# Side-chain changes in a minibinder against a Percomorphaceae cystatin domain-containing protein

A loop tryptophan marks the binding site on this cystatin domain-containing protein from Percomorphaceae, alongside helix and strand surfaces that mix hydrophobic and basic residues. The binder has 63 residues and three helices. All structures and binding outcomes here are computed, not measured.

Target sequence: MMGLKTLLLVSLLAVLSDRSVAGSHRGGRLMPGAPFNISRNDRGLQQVVLTTTYSFNNQSNDAFLFRPSAIRRAQRQIVKGIRYIVDLEISRTVCRKRDHDNILSKCDFQPEGRLHQTFQCHFEVWLIPWQQETKILVFLCGP

Starting binder: QDFFFDFDEEDFFFDLFEEQLRDLRRQFGPRGVDEYFARNFSPEDLRKFRRFRRELRRRRRSQ

This is the structural model for those sequences.
Amino acid sequence: MMGLKTLLLVSLLAVLSDRSVAGSHRGGRLMPGAPFNISRNDRGLQQVVLTTTYSFNNQSNDAFLFRPSAIRRAQRQIVKGIRYIVDLEISRTVCRKRDHDNILSKCDFQPEGRLHQTFQCHFEVWLIPWQQETKILVFLCGP
Amino acid sequence: QDFFFDFDEEDFFFDLFEEQLRDLRRQFGPRGVDEYFARNFSPEDLRKFRRFRRELRRRRRSQ
């Protein structure tokens, strides 16, 4: 009974202490890191979130524009380029989609009431800056 | 024609590129960028990367 828990602890400690060997027998190859948490104020994150919001509004048939209301979780990862992994709330604004002069960042949110709506979204975006490429890999939204 | 974003797309990619260079140095040290190049980029991709890096340096000097 205790042997299983002891084996799990030993395995975990062995993994944590084996940090110095990871790339040496593969010719010193460095691997891009795992995703890591980033600040909600990260400038790249803010721009990526606006880019995905633009995509959402372009596909939407709603009378009003939506914009980010909260960033719940944000990670980025070094790959060939950058991968962002974001959990986001996106909420209806008072700005009409038909109006040409909207600046999305200046659109106030709808007040509490019938027109107030927030979606919970998850997106993953891959960017290759030196190729000026953006690919939305995952974008899932629901109430 | 739909609505305006308040950003310059070219500045966006240069800002992201600069952040990626910082991430590479942070995770892999000063030489890690060179090894990342050697292991992960085709010759064509290396040329594009180097050209973009030269342009970034030029833009930052003019500020």

Each step modifies the baseline, the best design up to that point.

## 1. F3W+Q20V

The F3W+Q20V variant is compared with the baseline, and its predicted binding is far worse. In the binder's N-terminal loop, W3 trades target Y54 for L65. In helix 1, valine cannot make Q20's hydrogen bond to the target G81 backbone. Binder D45 also loses its salt bridge with target K80.

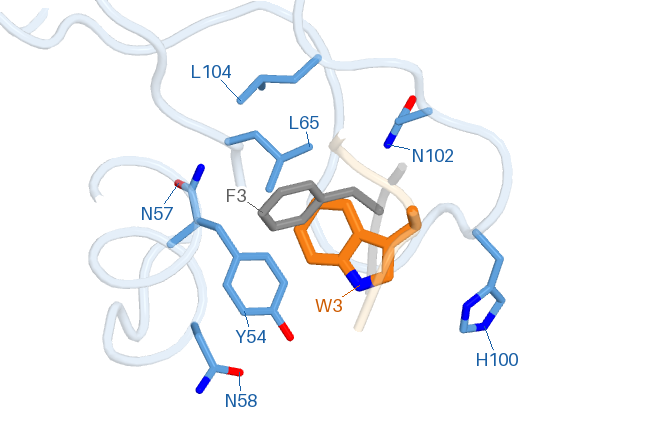
F3W near target Y54 and L65, with the old side chain gray, the new one orange and target residues blue. In every panel, a dashed line is a polar contact in that particular model; the description keeps to bonds found in a majority of the models.

## 2. L16K+F17V+Q20H+F28G

This variant looks like a worse binder in the prediction. The pose changes, and binder position 16 exchanges a hydrophobic patch (target I82, Y84, L127, P129) for likely repulsion near R76. V17 leaves target W130, H20 bonds to the G33 backbone, and G28 gives up packing on L30, M31 and P32.

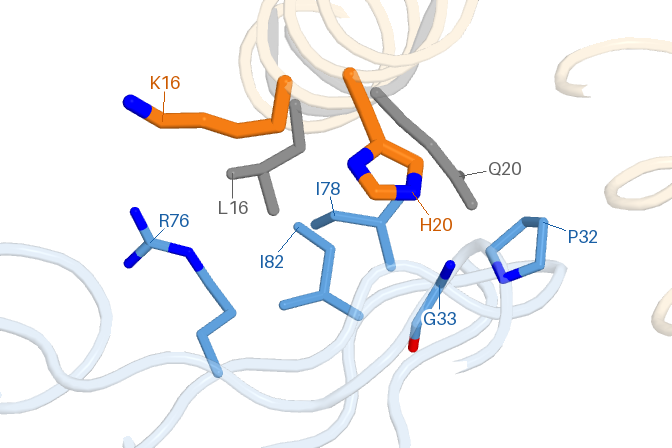
L16K and Q20H near target G33, R76 and I78, with the old binder laid onto the new pose.

## 3. R26Q+Y36F+D45Y+F49L

Note: these changes are expected to weaken the complex greatly. No reliable pose emerges. R26Q removes a like charge near target R76, but Y36F deletes the hydroxyl that presumably bonds to the V79 backbone. In helix 3, D45Y removes the acid paired with target K80, and F49L takes a ring away from W130.

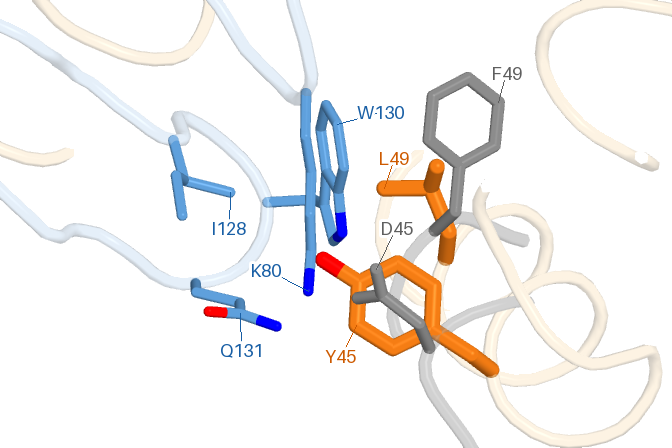
D45Y and F49L near target K80, W130 and Q131, laid onto the earlier pose.

## 4. D15S+F49W

When introduced into this binder, D15S+F49W improves predicted binding. S15 gives up a salt bridge and only grazes target R43, while W49 keeps the packing on target W130. Binder F28 gains contact with target I78, and binder D45 with K80. The broader ring may help, though neither change is tested alone. Both enter the baseline.

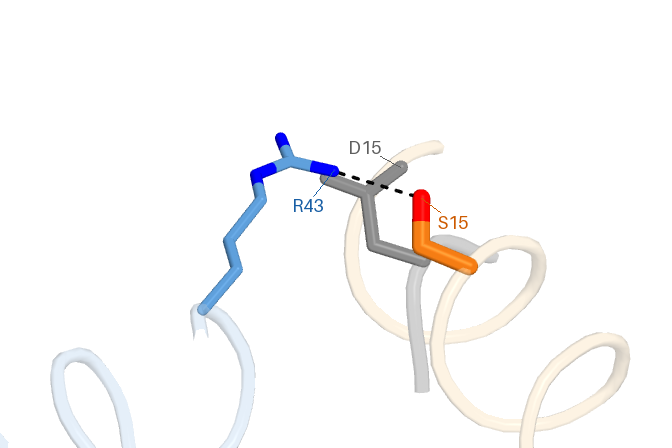
D15S beside target R43.

## 5. Q20F+Q27V

Against the new baseline, the computed binding of Q20F+Q27V is judged far worse. Binder F20 loses the hydrogen bond to target G81 but packs on G81, I82 and W130, and V27 still touches target I78. These contacts do not explain so large a drop.

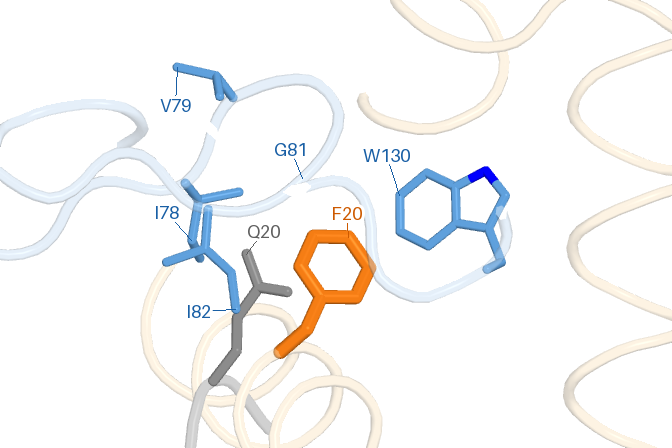
Q20F among target G81, I82 and W130.

## 6. D2E+F3H

The D2E+F3H variant looks neither better nor worse in the prediction, so the baseline stands. Binder position 2 has no lasting target contact with either acid. H3 leaves target L50 and Y54 and merely brushes N102, suggesting that this loop packing is dispensable.

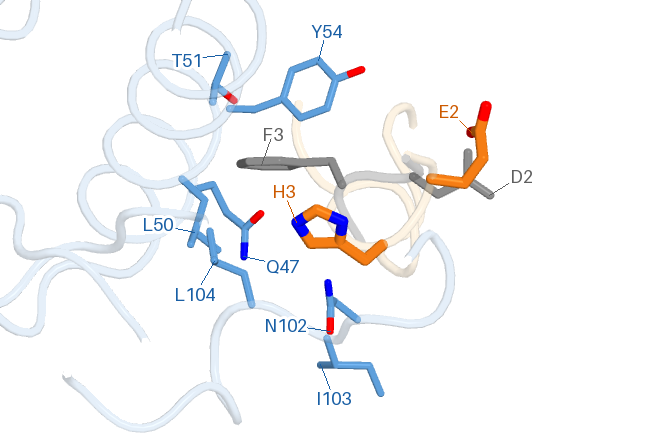
F3H and D2E near target L50, Y54 and N102.

## 7. F13M+D23P+F37L+D45E

Note: this set is expected to weaken the complex severely. Its placement is uncertain. F13M removes a ring from target P129, and D45E lengthens the acid facing K80. D23P removes a salt bridge with target R76 and puts proline, which commonly disrupts helices, into helix 1. Binder F37 has no regular target contact to lose.

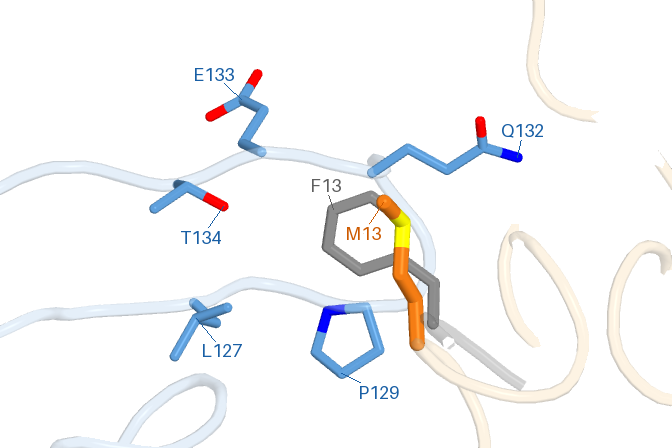
F13M near target P129, Q132 and E133, laid onto the earlier pose.

## 8. E10R+Q20H+Y36R+R39V

Introducing these changes impairs predicted binding. In a different pose, binder R10 bonds to the target P129 backbone, but H20 exchanges G81 and I82 for I78. In helix 2, R36 and V39 make no sustained target contact, so Y36's hold on target I78 and V79 is gone.

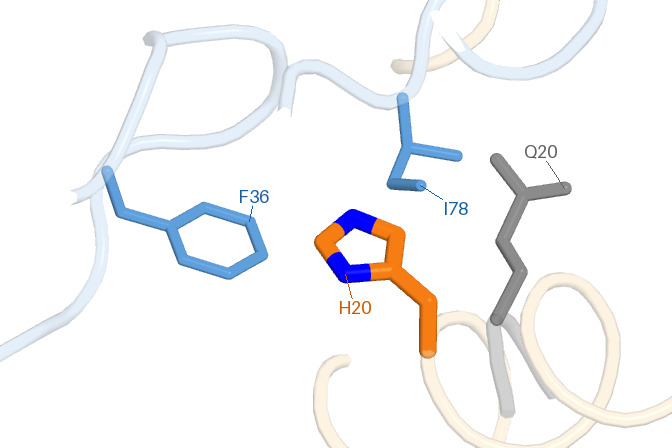
Q20H near target F36 and I78, with the old binder laid onto the new pose.

## 9. F17L+F52Y

The F17L+F52Y variant is computed to bind about as well as the baseline and is not retained. Binder L17 moves from target P129 and W130 to I78, G81 and I82, while Y52 in helix 3 keeps W130. Because the pose differs, alternative hydrophobic packing may be compensating.

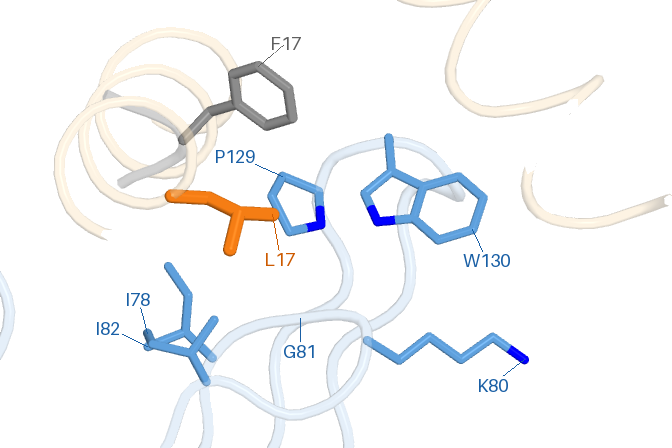
F17L among target I78, I82, P129 and W130.

## 10. Q20T+D45N

The Q20T+D45N variant looks like a far worse binder in the prediction. It has no dependable pose. Threonine may be too short to reach the target G81 backbone, and asparagine resembles D45 in shape but lacks the charge that pairs with target K80.

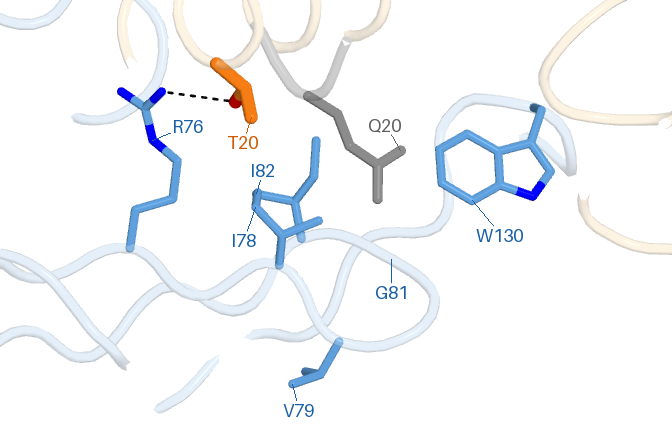
Q20T near target G81, I82 and W130.

## 11. F13L+L16I+F28L+F41H

Note: these changes are expected to weaken the complex sharply. The binder cannot be placed with confidence. Phenylalanines are replaced against target P129 (binder 13), P32 and I78 (binder 28), and K80 and W130 (binder 41). L16I alters the branching against target I82 and L127. Shape may matter here as well as hydrophobicity.

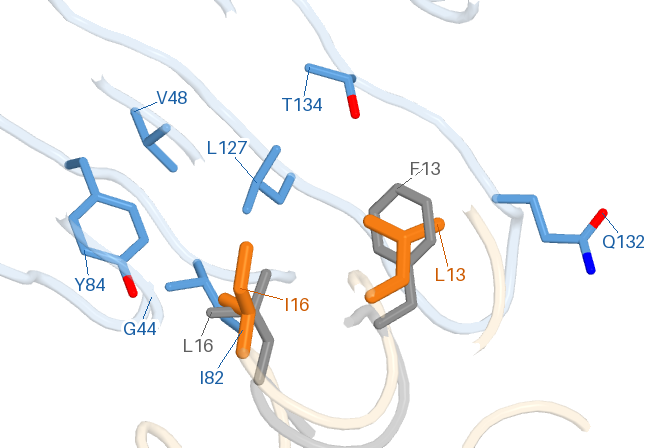
L16I and F13L near target I82, Y84, L127 and Q132.

## 12. F4W+D11I

When introduced, F4W+D11I has little effect on predicted binding and is not kept. The pose changes: binder W4 leaves target L50 and only skims T134, and I11 loses the salt bridge with target R43. As in step 4, an acid facing R43 appears expendable.

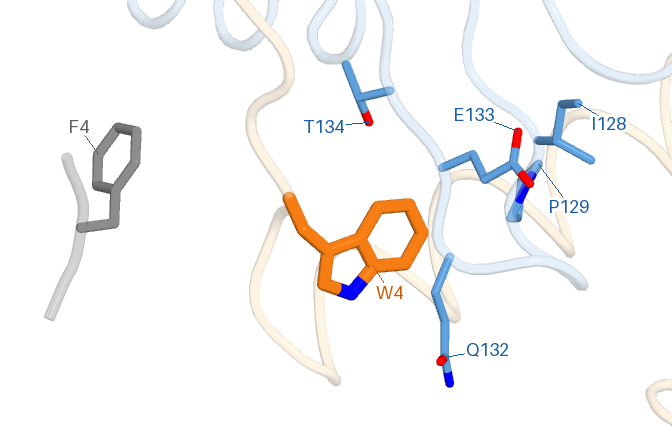
F4W near target Q132, E133 and T134, with the old binder laid onto the new pose.

## 13. D6L+F13Y+Q20F+W49Y

Compared with the baseline, this variant's computed binding is judged better, and all its changes carry forward. Unlike D6, binder L6 engages the target helix, packing on Q46 and L50 with a backbone hydrogen bond to Q47. Y13 keeps its ring contacts and adds hydrogen bonds to target T134 and the Q132 backbone.

Binder F20 lies against target I78, G81, I82 and W130, and Y49 stays on W130. No change is isolated. Since Q20F also appears in step 5, that loss may reflect Q27V or the different surrounding residues.

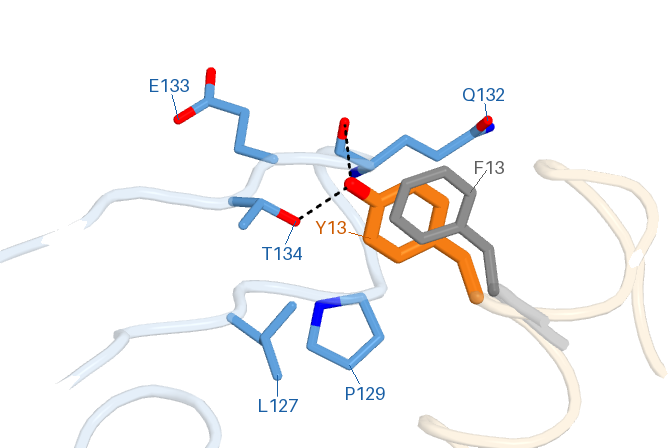
F13Y beside target P129, Q132, E133 and T134.

## 14. Y36W+K48E

The Y36W+K48E variant looks like a worse binder in the prediction. Binder W36 touches more of the target, but its backbone partner switches from V79 to M31. E48 gains a hydrogen bond to target Q131, while binder F7 loses R43. The added contacts bring no net benefit, and the cause is unclear.

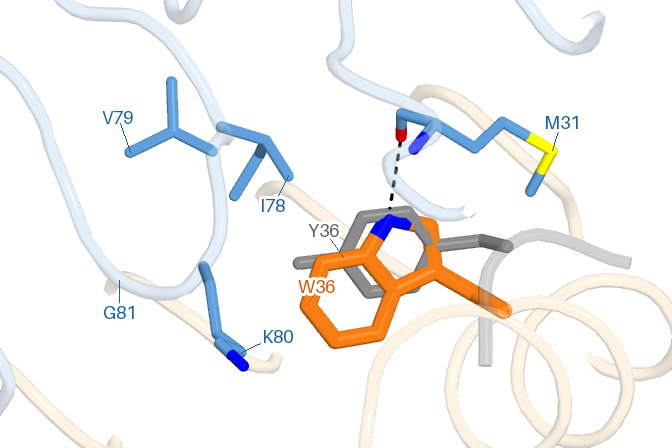
Y36W among target M31, I78, V79 and K80.

## 15. Y13W+E19W+F28Q+K48H

Note: this combination is expected to weaken the complex greatly. Binder W13 packs but loses the tyrosine's hydrogen bonds, and W19 replaces a salt bridge to target R76 with packing alone. Q28 leaves target M31 and G33, and H48 scarcely reaches Q131. Added bulk seems a poor substitute for these polar pairings.

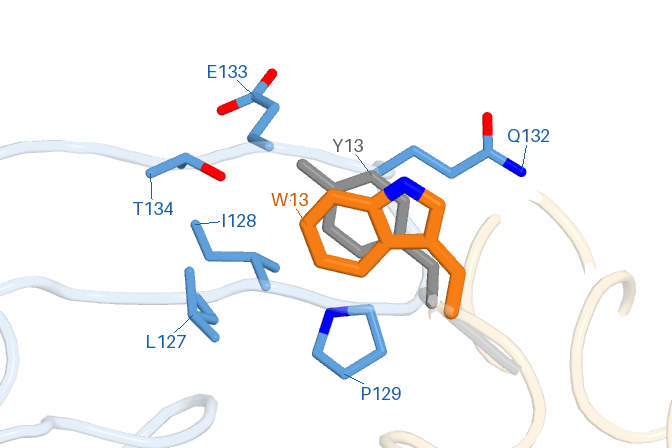
Y13W near target L127, P129, Q132 and T134.

## 16. F20E+Q27S+R39Q+N40I

Introducing these changes severely impairs predicted binding. No convincing pose is found. F20E puts a charge where the ring meets target I78, I82 and W130, probably at a desolvation cost. The other changes alter contacts with target M31 and G33, and put at risk hydrogen bonds from binder Q27 to A34 and from binder N40 to M31.

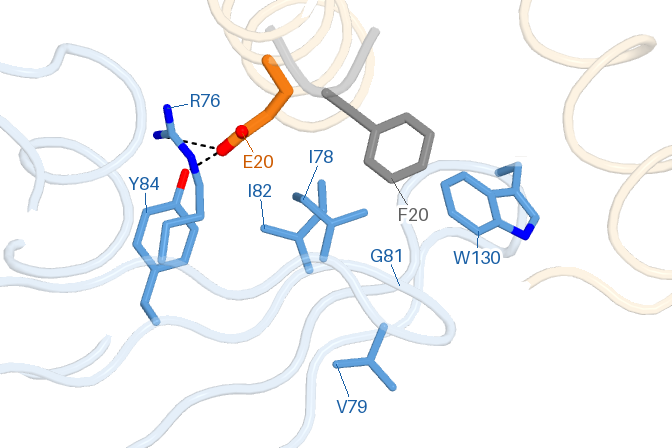
F20E near target I78, I82 and W130.

## 17. F12L+S15L

The computed binding of F12L+S15L is judged worse than the baseline's. Binder L12 keeps target Q47 but loses G44 and L127, while L15 gains packing on R43. The pose shifts, and binder L6 loses target Q46 and its bond to Q47. The phenylalanine may be needed to span the target's helix and strand.

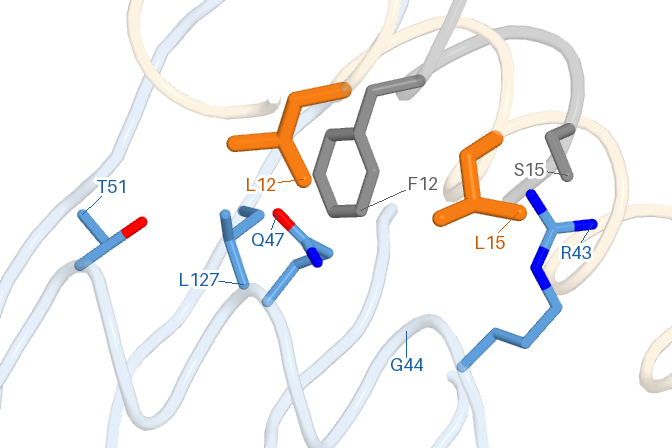
F12L and S15L near target R43, G44, Q47 and L127.

## 18. What the predictions favor

The best design comes from step 13 and carries D6L+F13Y+D15S+Q20F+F49Y relative to the start. It is predicted to bind better than the starting binder, with a confidently modelled interface.

Final binder: QDFFFLFDEEDFYFSLFEEFLRDLRRQFGPRGVDEYFARNFSPEDLRKYRRFRRELRRRRRSQ

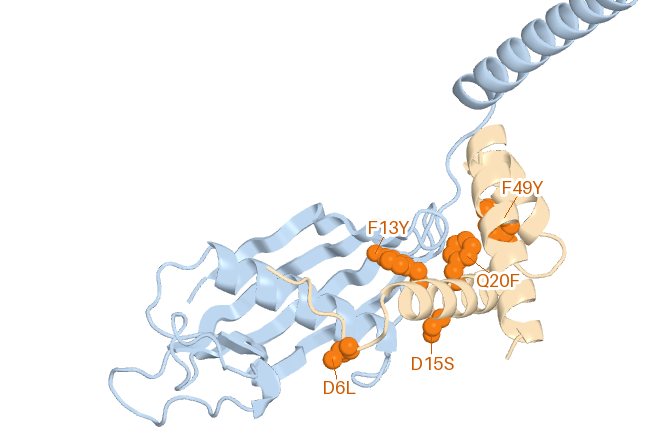
The final complex, with the target pale blue, the binder pale orange and side chains that differ from the start as orange spheres.

Because changes come in groups, single-position preferences are inferences. The predictions favor a hydrophobic face on binder helix 1: F12 spanning target Q47 and L127, L16 on I82 and P129, and a tyrosine at 13 that both packs and hydrogen-bonds. Binder F17, F20, F41, Y49 and F52 surround target W130 with rings, although F20 is favorable only in the step 13 combination. Binder L6 covers the target helix, while F28 and Y36 meet target M31 and I78, respectively.

The favored polar contacts pair binder E19 and D23 with target R76, and D45 with K80. Every variant replacing D45 loses a reliable pose. By contrast, acids facing target R43 and the ring at binder position 3 appear optional. The predictions argue against charges at binder positions 16 and 20, proline within helix 1, nonaromatic residues at 12, 13 and 28, and tryptophan in place of Y13, E19 or Y36.